The target was a putative transcriptional regulator from Bacillus, possibly a single domain of it: MKNIFKELFQSNRISQTEQYGVVIITENPEKDSVLYQEELRAMMRYHHVVKYHEISAEEIRNIAPHLPLDKLPAFALIREGIYRSESLKSRLEDTIVCSAKTGEIIVMIELLGQQK

The starting binder was a 126-residue nanobody, numbered here sequentially along its chain: QVQLVESGGGLVQAGDSLRLSCAASGRTSSILLVAWFRQAPGKEREFVAAIVWRSGSAYYADSVRGRFTISKDNAKNTVNLRMNSLKSEDTAIYYCAAQTPRRRGSFLRGDFYDYWGQGTQVTVSS

Here is the predicted structure of the unmutated complex.
């Protein structure tokens, strides 16, 4: 009885289409949106990227200091919500790739989506 | 399993062009990404270029961007690296590598790749 419930919950998580988000990191998100419009447009072509988060580099240094922020704008590819209550900080702990080079992000986006 | 065989290496002079090929065989339907790495004497193996198997999207190391072109020949299951404007600094053993499904890691690192060829020597003389 207990094993059936555990397997069912794990199976449901695994069988769902995985969805991803991109965290856009700039010095001032309210003013810096013009700095990444082409990059955002390129990433928006991929339907398995479902959410875009804009956040300051200062906040990222507070909540996810492990991310390399050598150049800005930078982009972090994350998994969106396997769990309903996950915070952005929690999802950033499992960042797939973080780079200022959008080509690197897009290659990873494509690899993650090839099973669709 | 996947097997990779590189060819096309040789001795050339600075400024010349050269075309490397990587022939893939076996369970090639599992391949997601093919990359070229190189290793010069006394140096660590370094990333050169990668191509997404299905889409043809390409990514290049800064040191070769604009001089090298990676491409795929779907009819022959081969990946080619066309190297223009070769410099002595390009002298290395060039390796083809292939990646199968993986949930994280950097494709710029060698430990991302499951299959490797034996390498082909490129020597650029002045």

The site centred on a target helix bearing Gly103, Glu104, Val107, Met108, Glu110, Leu111 and Leu112, bordered by strand residues Arg79 and Ile96 and loop residues Glu18, Lys101, Gln114 and Gln115. All structures and binding effects described here were computed, and are best read as plausible estimates rather than measurements. Each mutant was compared with the best design up to that point, the parent sequence.

Phe112Tyr, in the binder's CDR3, left predicted affinity essentially unchanged. Phenylalanine had packed against target Met108 and Leu111, whereas tyrosine kept only Leu111. The added hydroxyl seemed tolerable but unhelpful, and the parent sequence was retained.

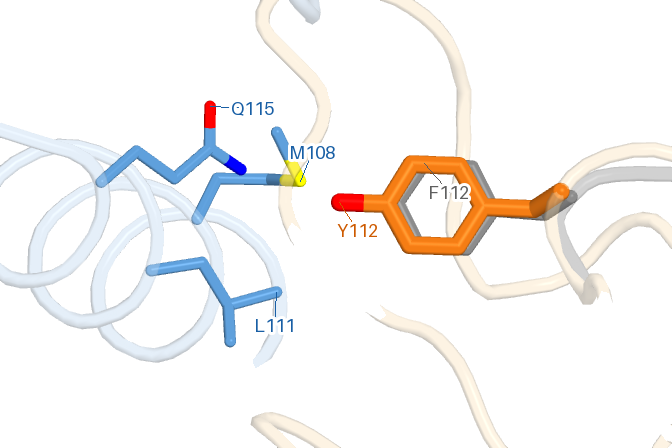
Phe112Tyr beside target Met108, Leu111 and Gln115, with the old side chain gray, the new one orange and the target's residues blue. The close-ups each come from a single predicted structure, whose polar contacts are dashed; some don't hold up in repeat predictions, and the text doesn't count them.

Leu33Ala, in CDR1, had a strongly negative predicted effect. Leucine had rested on target Leu111, and the mutant could not be placed on the target with confidence. A methyl group was probably too short to cover this hydrophobic patch.

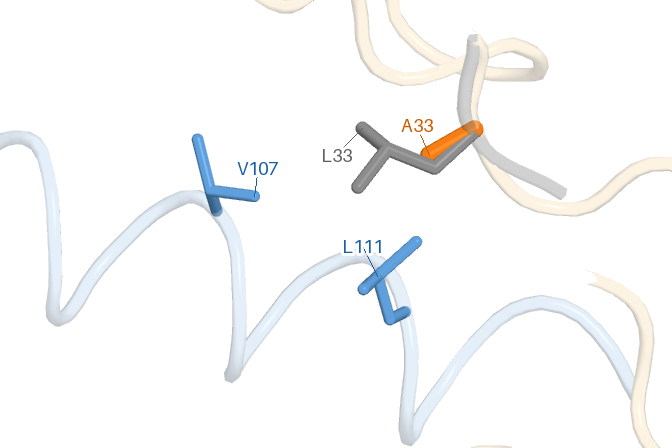
Leu33Ala laid onto the parent's pose, near target Val107 and Leu111.

With Phe107Trp in CDR3, predicted affinity fell sharply. The phenyl ring had lain against target Glu104, Val107 and Met108, and no reliable binding geometry emerged with tryptophan. The larger indole may not have fitted among them.

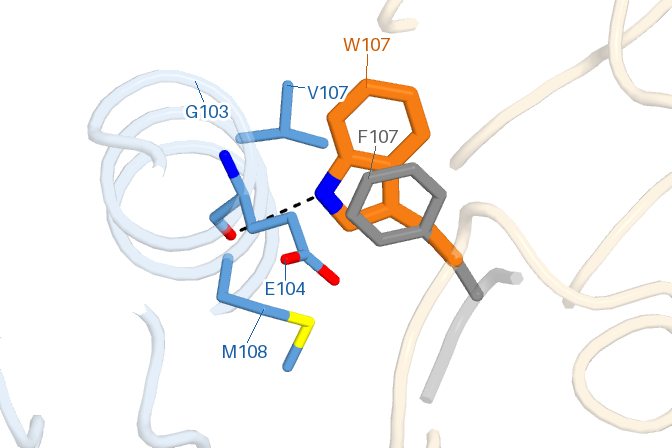
Phe107Trp with target Glu104, Val107 and Met108.

Phe107Tyr also ranked lower. Tyrosine kept target Glu104 and Val107 but lost Met108, while binder Tyr59 exchanged its contact with target Gly103 for packing on Val107 and a hydrogen bond to Glu110. Even an extra hydroxyl apparently disturbed a close, largely nonpolar fit.

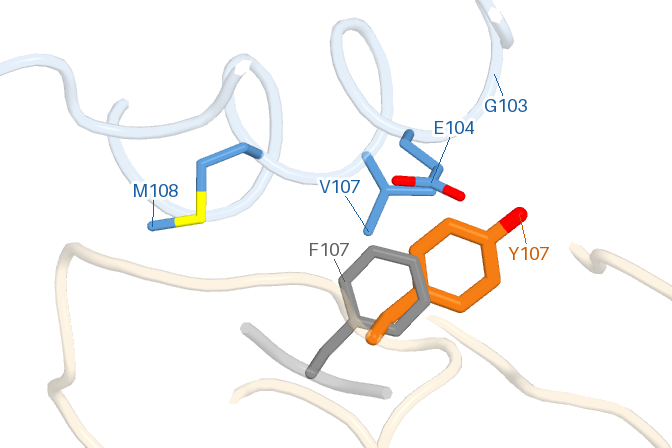
Phe107Tyr with target Glu104, Val107 and Met108.

The modelled interaction became much weaker with Tyr59Arg, in CDR2. Tyrosine had covered target Gly103 and Glu104, and the mutant's placement was uncertain. Glycine leaves a helix surface open to a flat ring, for which a flexible, charged chain was perhaps a poor substitute.

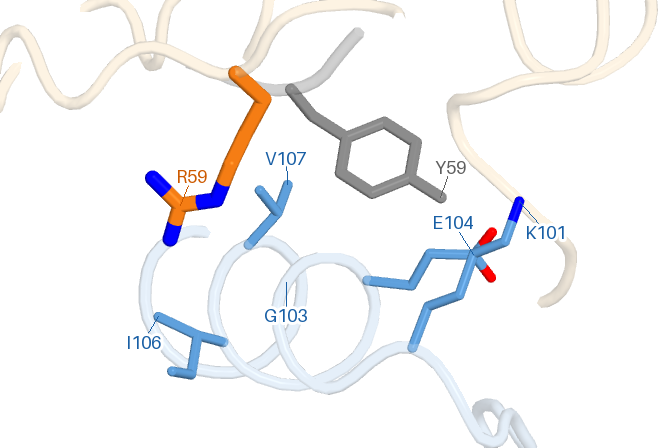
Tyr59Arg near target Lys101, Gly103 and Glu104.

Ser57Ala, also in CDR2, lowered predicted affinity. Serine had donated a hydrogen bond to target Glu110, which alanine only grazed. Loss of the hydroxyl was the likely cause.

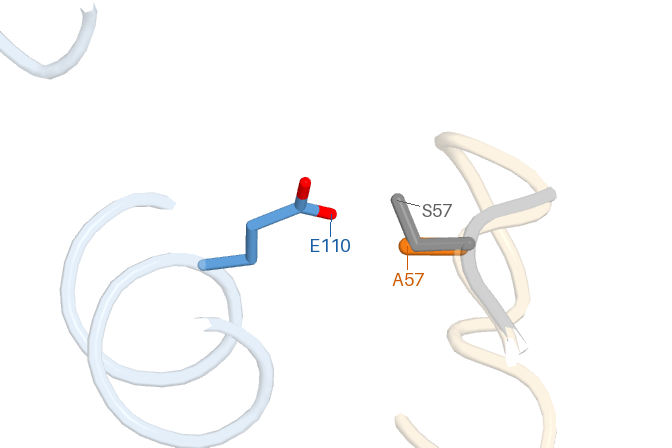
Ser57Ala beside target Glu110.

For Tyr59Thr the predicted effect was negative. Threonine packed against target Glu104 and Val107 but gave up Gly103, suggesting that a small side chain could not replace the ring's broad face. The starting design remained the parent sequence.

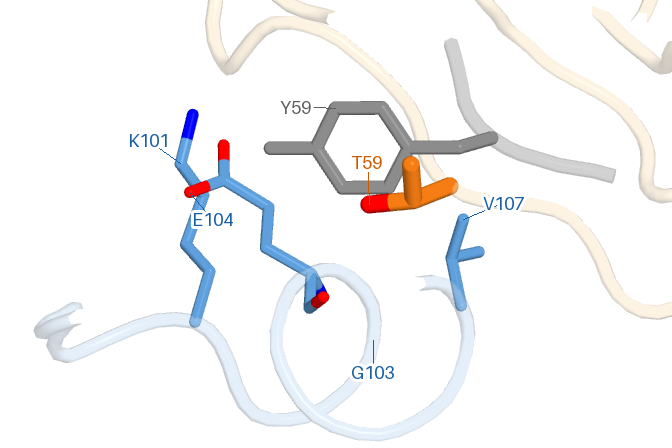
Tyr59Thr with target Gly103, Glu104 and Val107.

Pro101Arg, in CDR3, raised predicted affinity. Proline had only brushed target Gln115, and arginine made no lasting contact of its own, but the neighbouring binder Arg102 gained a salt bridge to target Glu18. Removing proline's backbone constraint may have let the loop settle differently. This mutant became the parent sequence.

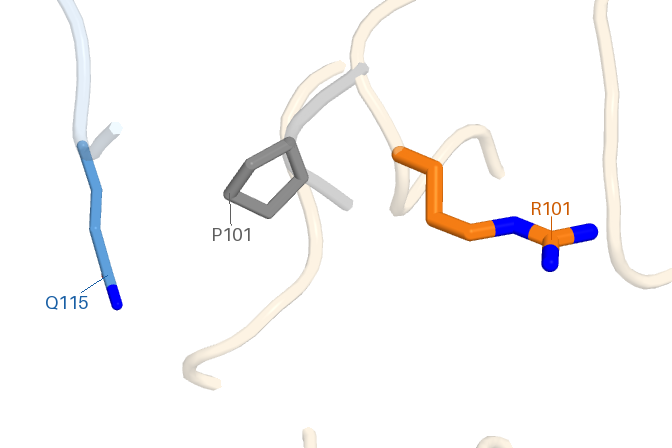
Pro101Arg near target Gln115.

Arg103Ser, in the same loop, ranked about level with its parent. This arginine had formed a salt bridge with target Glu18 in the starting design, but now only skimmed Ile96 and Met108, and serine had no persistent partner. There was apparently little left to lose, and the replacement was not kept.

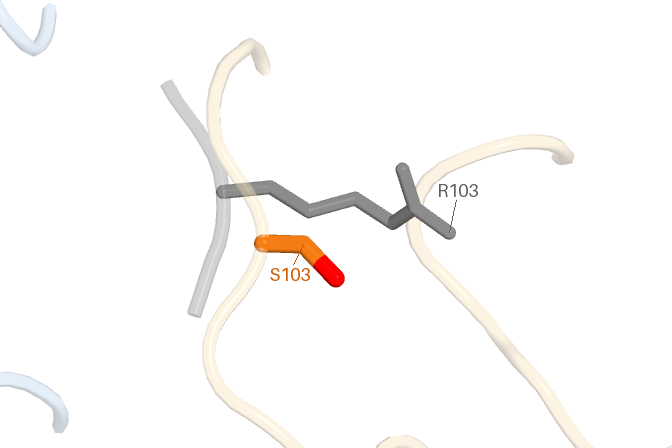
Arg103Ser, with no target residue close enough to be drawn.

Tyr59Arg, made this time in the new parent sequence, again had a strongly negative predicted effect. Where tyrosine had packed on target Gly103, arginine touched Gly103 and Val107 and hydrogen-bonded to the Gly103 backbone. Binder Phe107, however, lost target Met108, so the new contacts may have come at the expense of nearby hydrophobic packing.

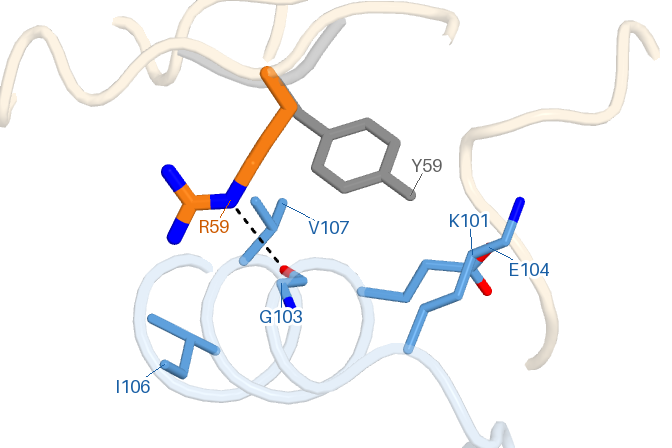
Tyr59Arg with target Lys101, Gly103 and Val107.

Ser57Thr and Tyr113Phe, introduced together, strengthened the modelled interaction. Threonine preserved the hydrogen bond to target Glu110 and added packing against it, as its extra methyl group would allow. Binder position 113, in CDR3, made no stable target contact with either ring. The contributions could not be separated, and both replacements entered the parent sequence.

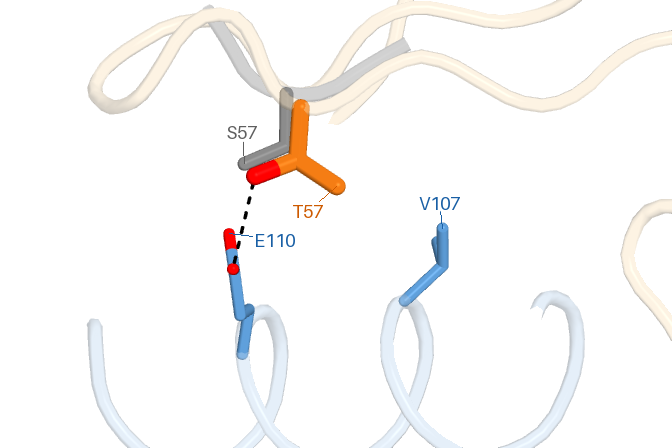
Ser57Thr near target Val107 and Glu110.

Leu33Ile ranked higher and was carried forward. Both isomers packed against target Leu111, but in the mutant binder Arg102 also gained packing on target Leu111 and Leu112. Isoleucine keeps leucine's bulk while branching closer to the backbone, which may have made room for the CDR3 side chain.

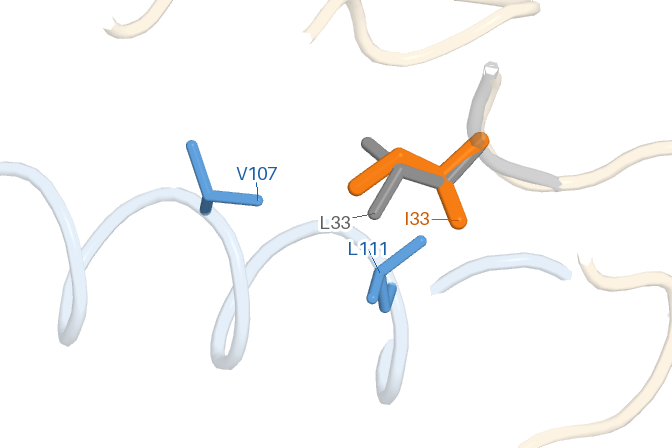
Leu33Ile with target Val107 and Leu111.

Predicted affinity dropped steeply with Phe107Thr. The ring's packing against target Glu104, Val107 and Met108 gave way to a complex that could not be modelled confidently. With smaller, larger and more polar replacements all faring worse, this spot appeared closely matched to phenylalanine.

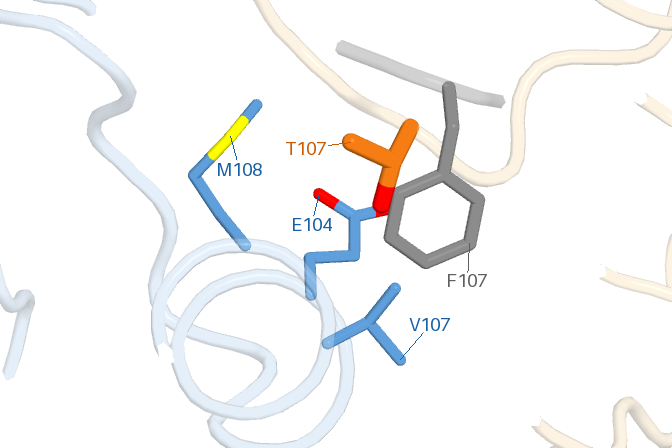
Phe107Thr with target Glu104, Val107 and Met108.

The double replacement Ile33Met and Phe112Asn ranked far lower. Methionine still reached target Leu111, but asparagine lost the ring's hold on Met108 and Leu111. Binder Tyr59 and Arg104 also left target Lys101 and Ile96, respectively, although framework Asp62 gained a salt bridge to Lys101. A small polar amide seemed ill suited to the hydrophobic patch, but this mutant alone could not apportion the loss.

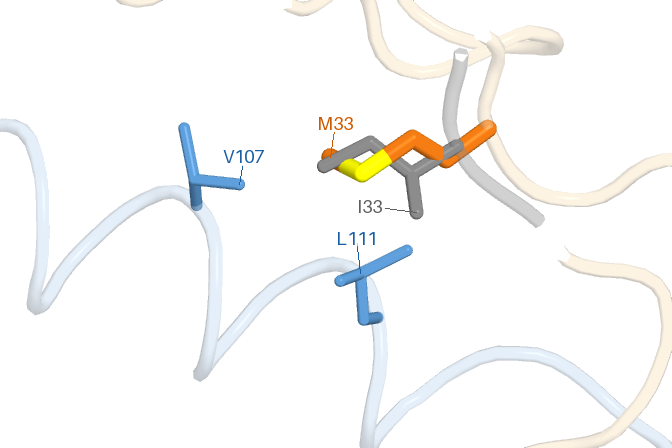
Ile33Met, from the double mutant, with target Val107 and Leu111.

Leu32Pro, in CDR1, weakened the modelled interaction. Leucine had packed against target Gln114 and formed a backbone hydrogen bond with it, whereas proline touched Leu111 instead. Binder Arg102 also lost its packing on target Leu111 and Leu112 and its hydrogen bond to the Leu112 backbone. Proline, which is rigid and lacks an amide hydrogen, plausibly disrupted this edge of the interface.

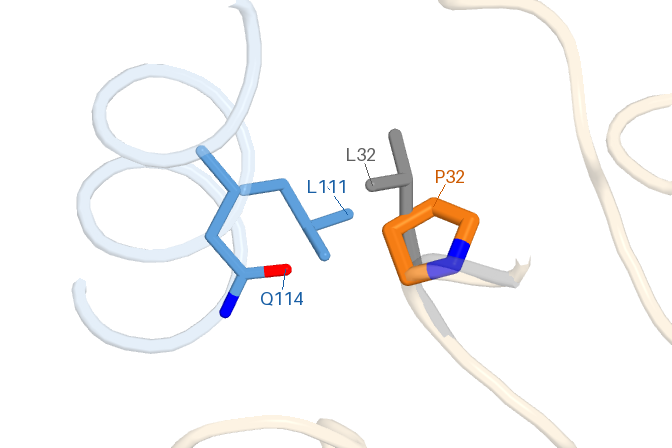
Leu32Pro with target Leu111 and Gln114.

The predicted effect of Ser55Arg, in CDR2, was neutral. A hydrogen bond to target Glu110 was exchanged for packing on that residue, with no salt bridge despite the opposite charges, and binder Arg102 lost target Leu111. Binder Thr57 may have sufficed as a partner for the carboxylate. Serine was retained.

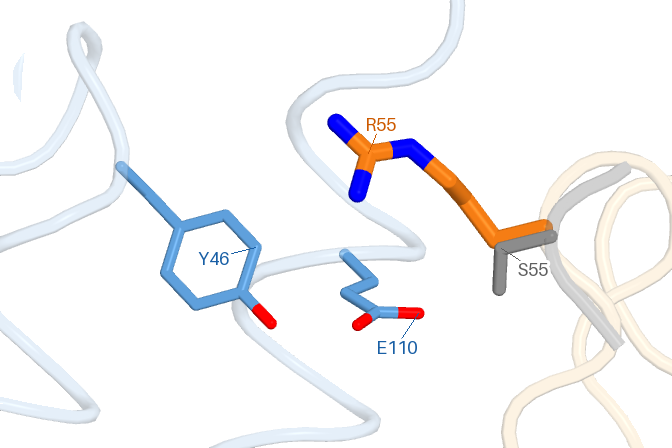
Ser55Arg near target Tyr46 and Glu110.

Arg54Ser, next along the loop, made no appreciable difference to predicted affinity. Arginine had leaned on target Gln114, which serine scarcely reached, so this contact presumably contributed little. The parent sequence stood.

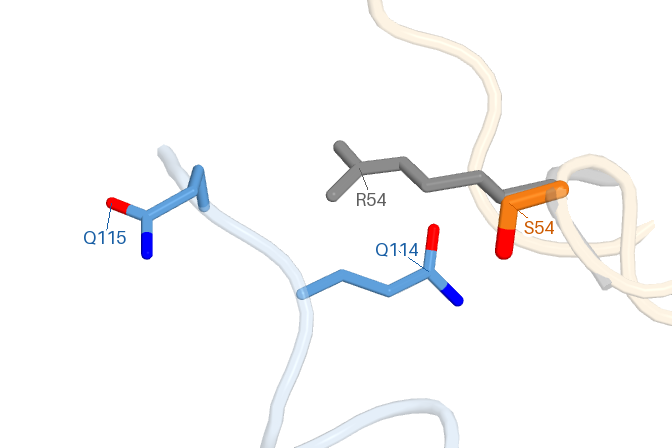
Arg54Ser near target Gln114 and Gln115.

With Ile33Met alone, predicted affinity fell. Methionine kept the contact with target Leu111, but binder Leu32, Val52 and Tyr59 lost their packing on target Gln114, Val107 and Lys101, respectively. The longer, unbranched chain may have unsettled its neighbours. The decline was smaller than in the double mutant, implying that Phe112Asn had carried a cost of its own.

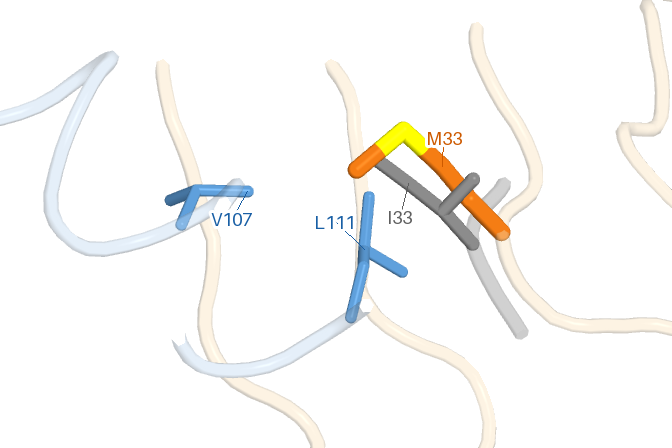
Ile33Met with target Val107 and Leu111.

The best design overall combined Leu33Ile, Ser57Thr, Pro101Arg and Tyr113Phe. It ranked far higher than the starting design, and its interface was predicted with confidence.

Its sequence was: QVQLVESGGGLVQAGDSLRLSCAASGRTSSILIVAWFRQAPGKEREFVAAIVWRSGTAYYADSVRGRFTISKDNAKNTVNLRMNSLKSEDTAIYYCAAQTRRRRGSFLRGDFFDYWGQGTQVTVSS

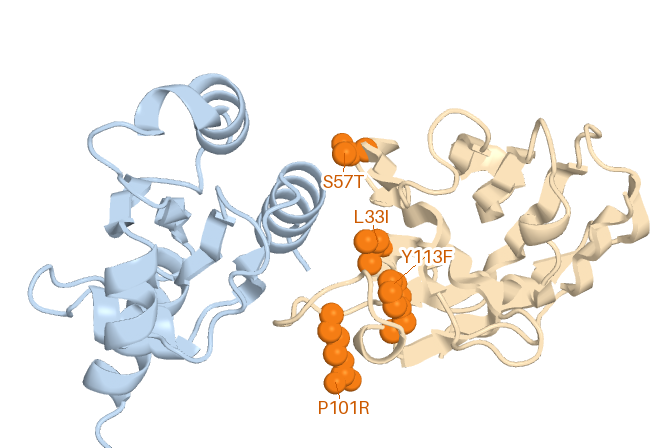
The whole final complex, with the target pale blue, the binder pale orange and the side chains that differ from the start as orange spheres.

The predictions favored a binder that covered the target's Val107, Met108 and Leu111 with well-fitted hydrophobic side chains. On the binder, this meant phenylalanine at 107, a branched aliphatic residue at 33, preferably isoleucine, and an aromatic ring at 112. Around that core they favored Tyr59 over target Gly103, a small hydroxyl-bearing residue at 57 for target Glu110, and Leu32 against target Gln114. Arginine in place of proline at 101 appeared to help indirectly, through the salt bridge from binder Arg102 to target Glu18, while binder positions 54, 55 and 103 tolerated the replacements tried. The changes to avoid, by these predictions, were resizing or adding polarity to Phe107, alanine or methionine at 33, loss of the ring at 59 or probably at 112, loss of the hydroxyl at 57, and proline at 32.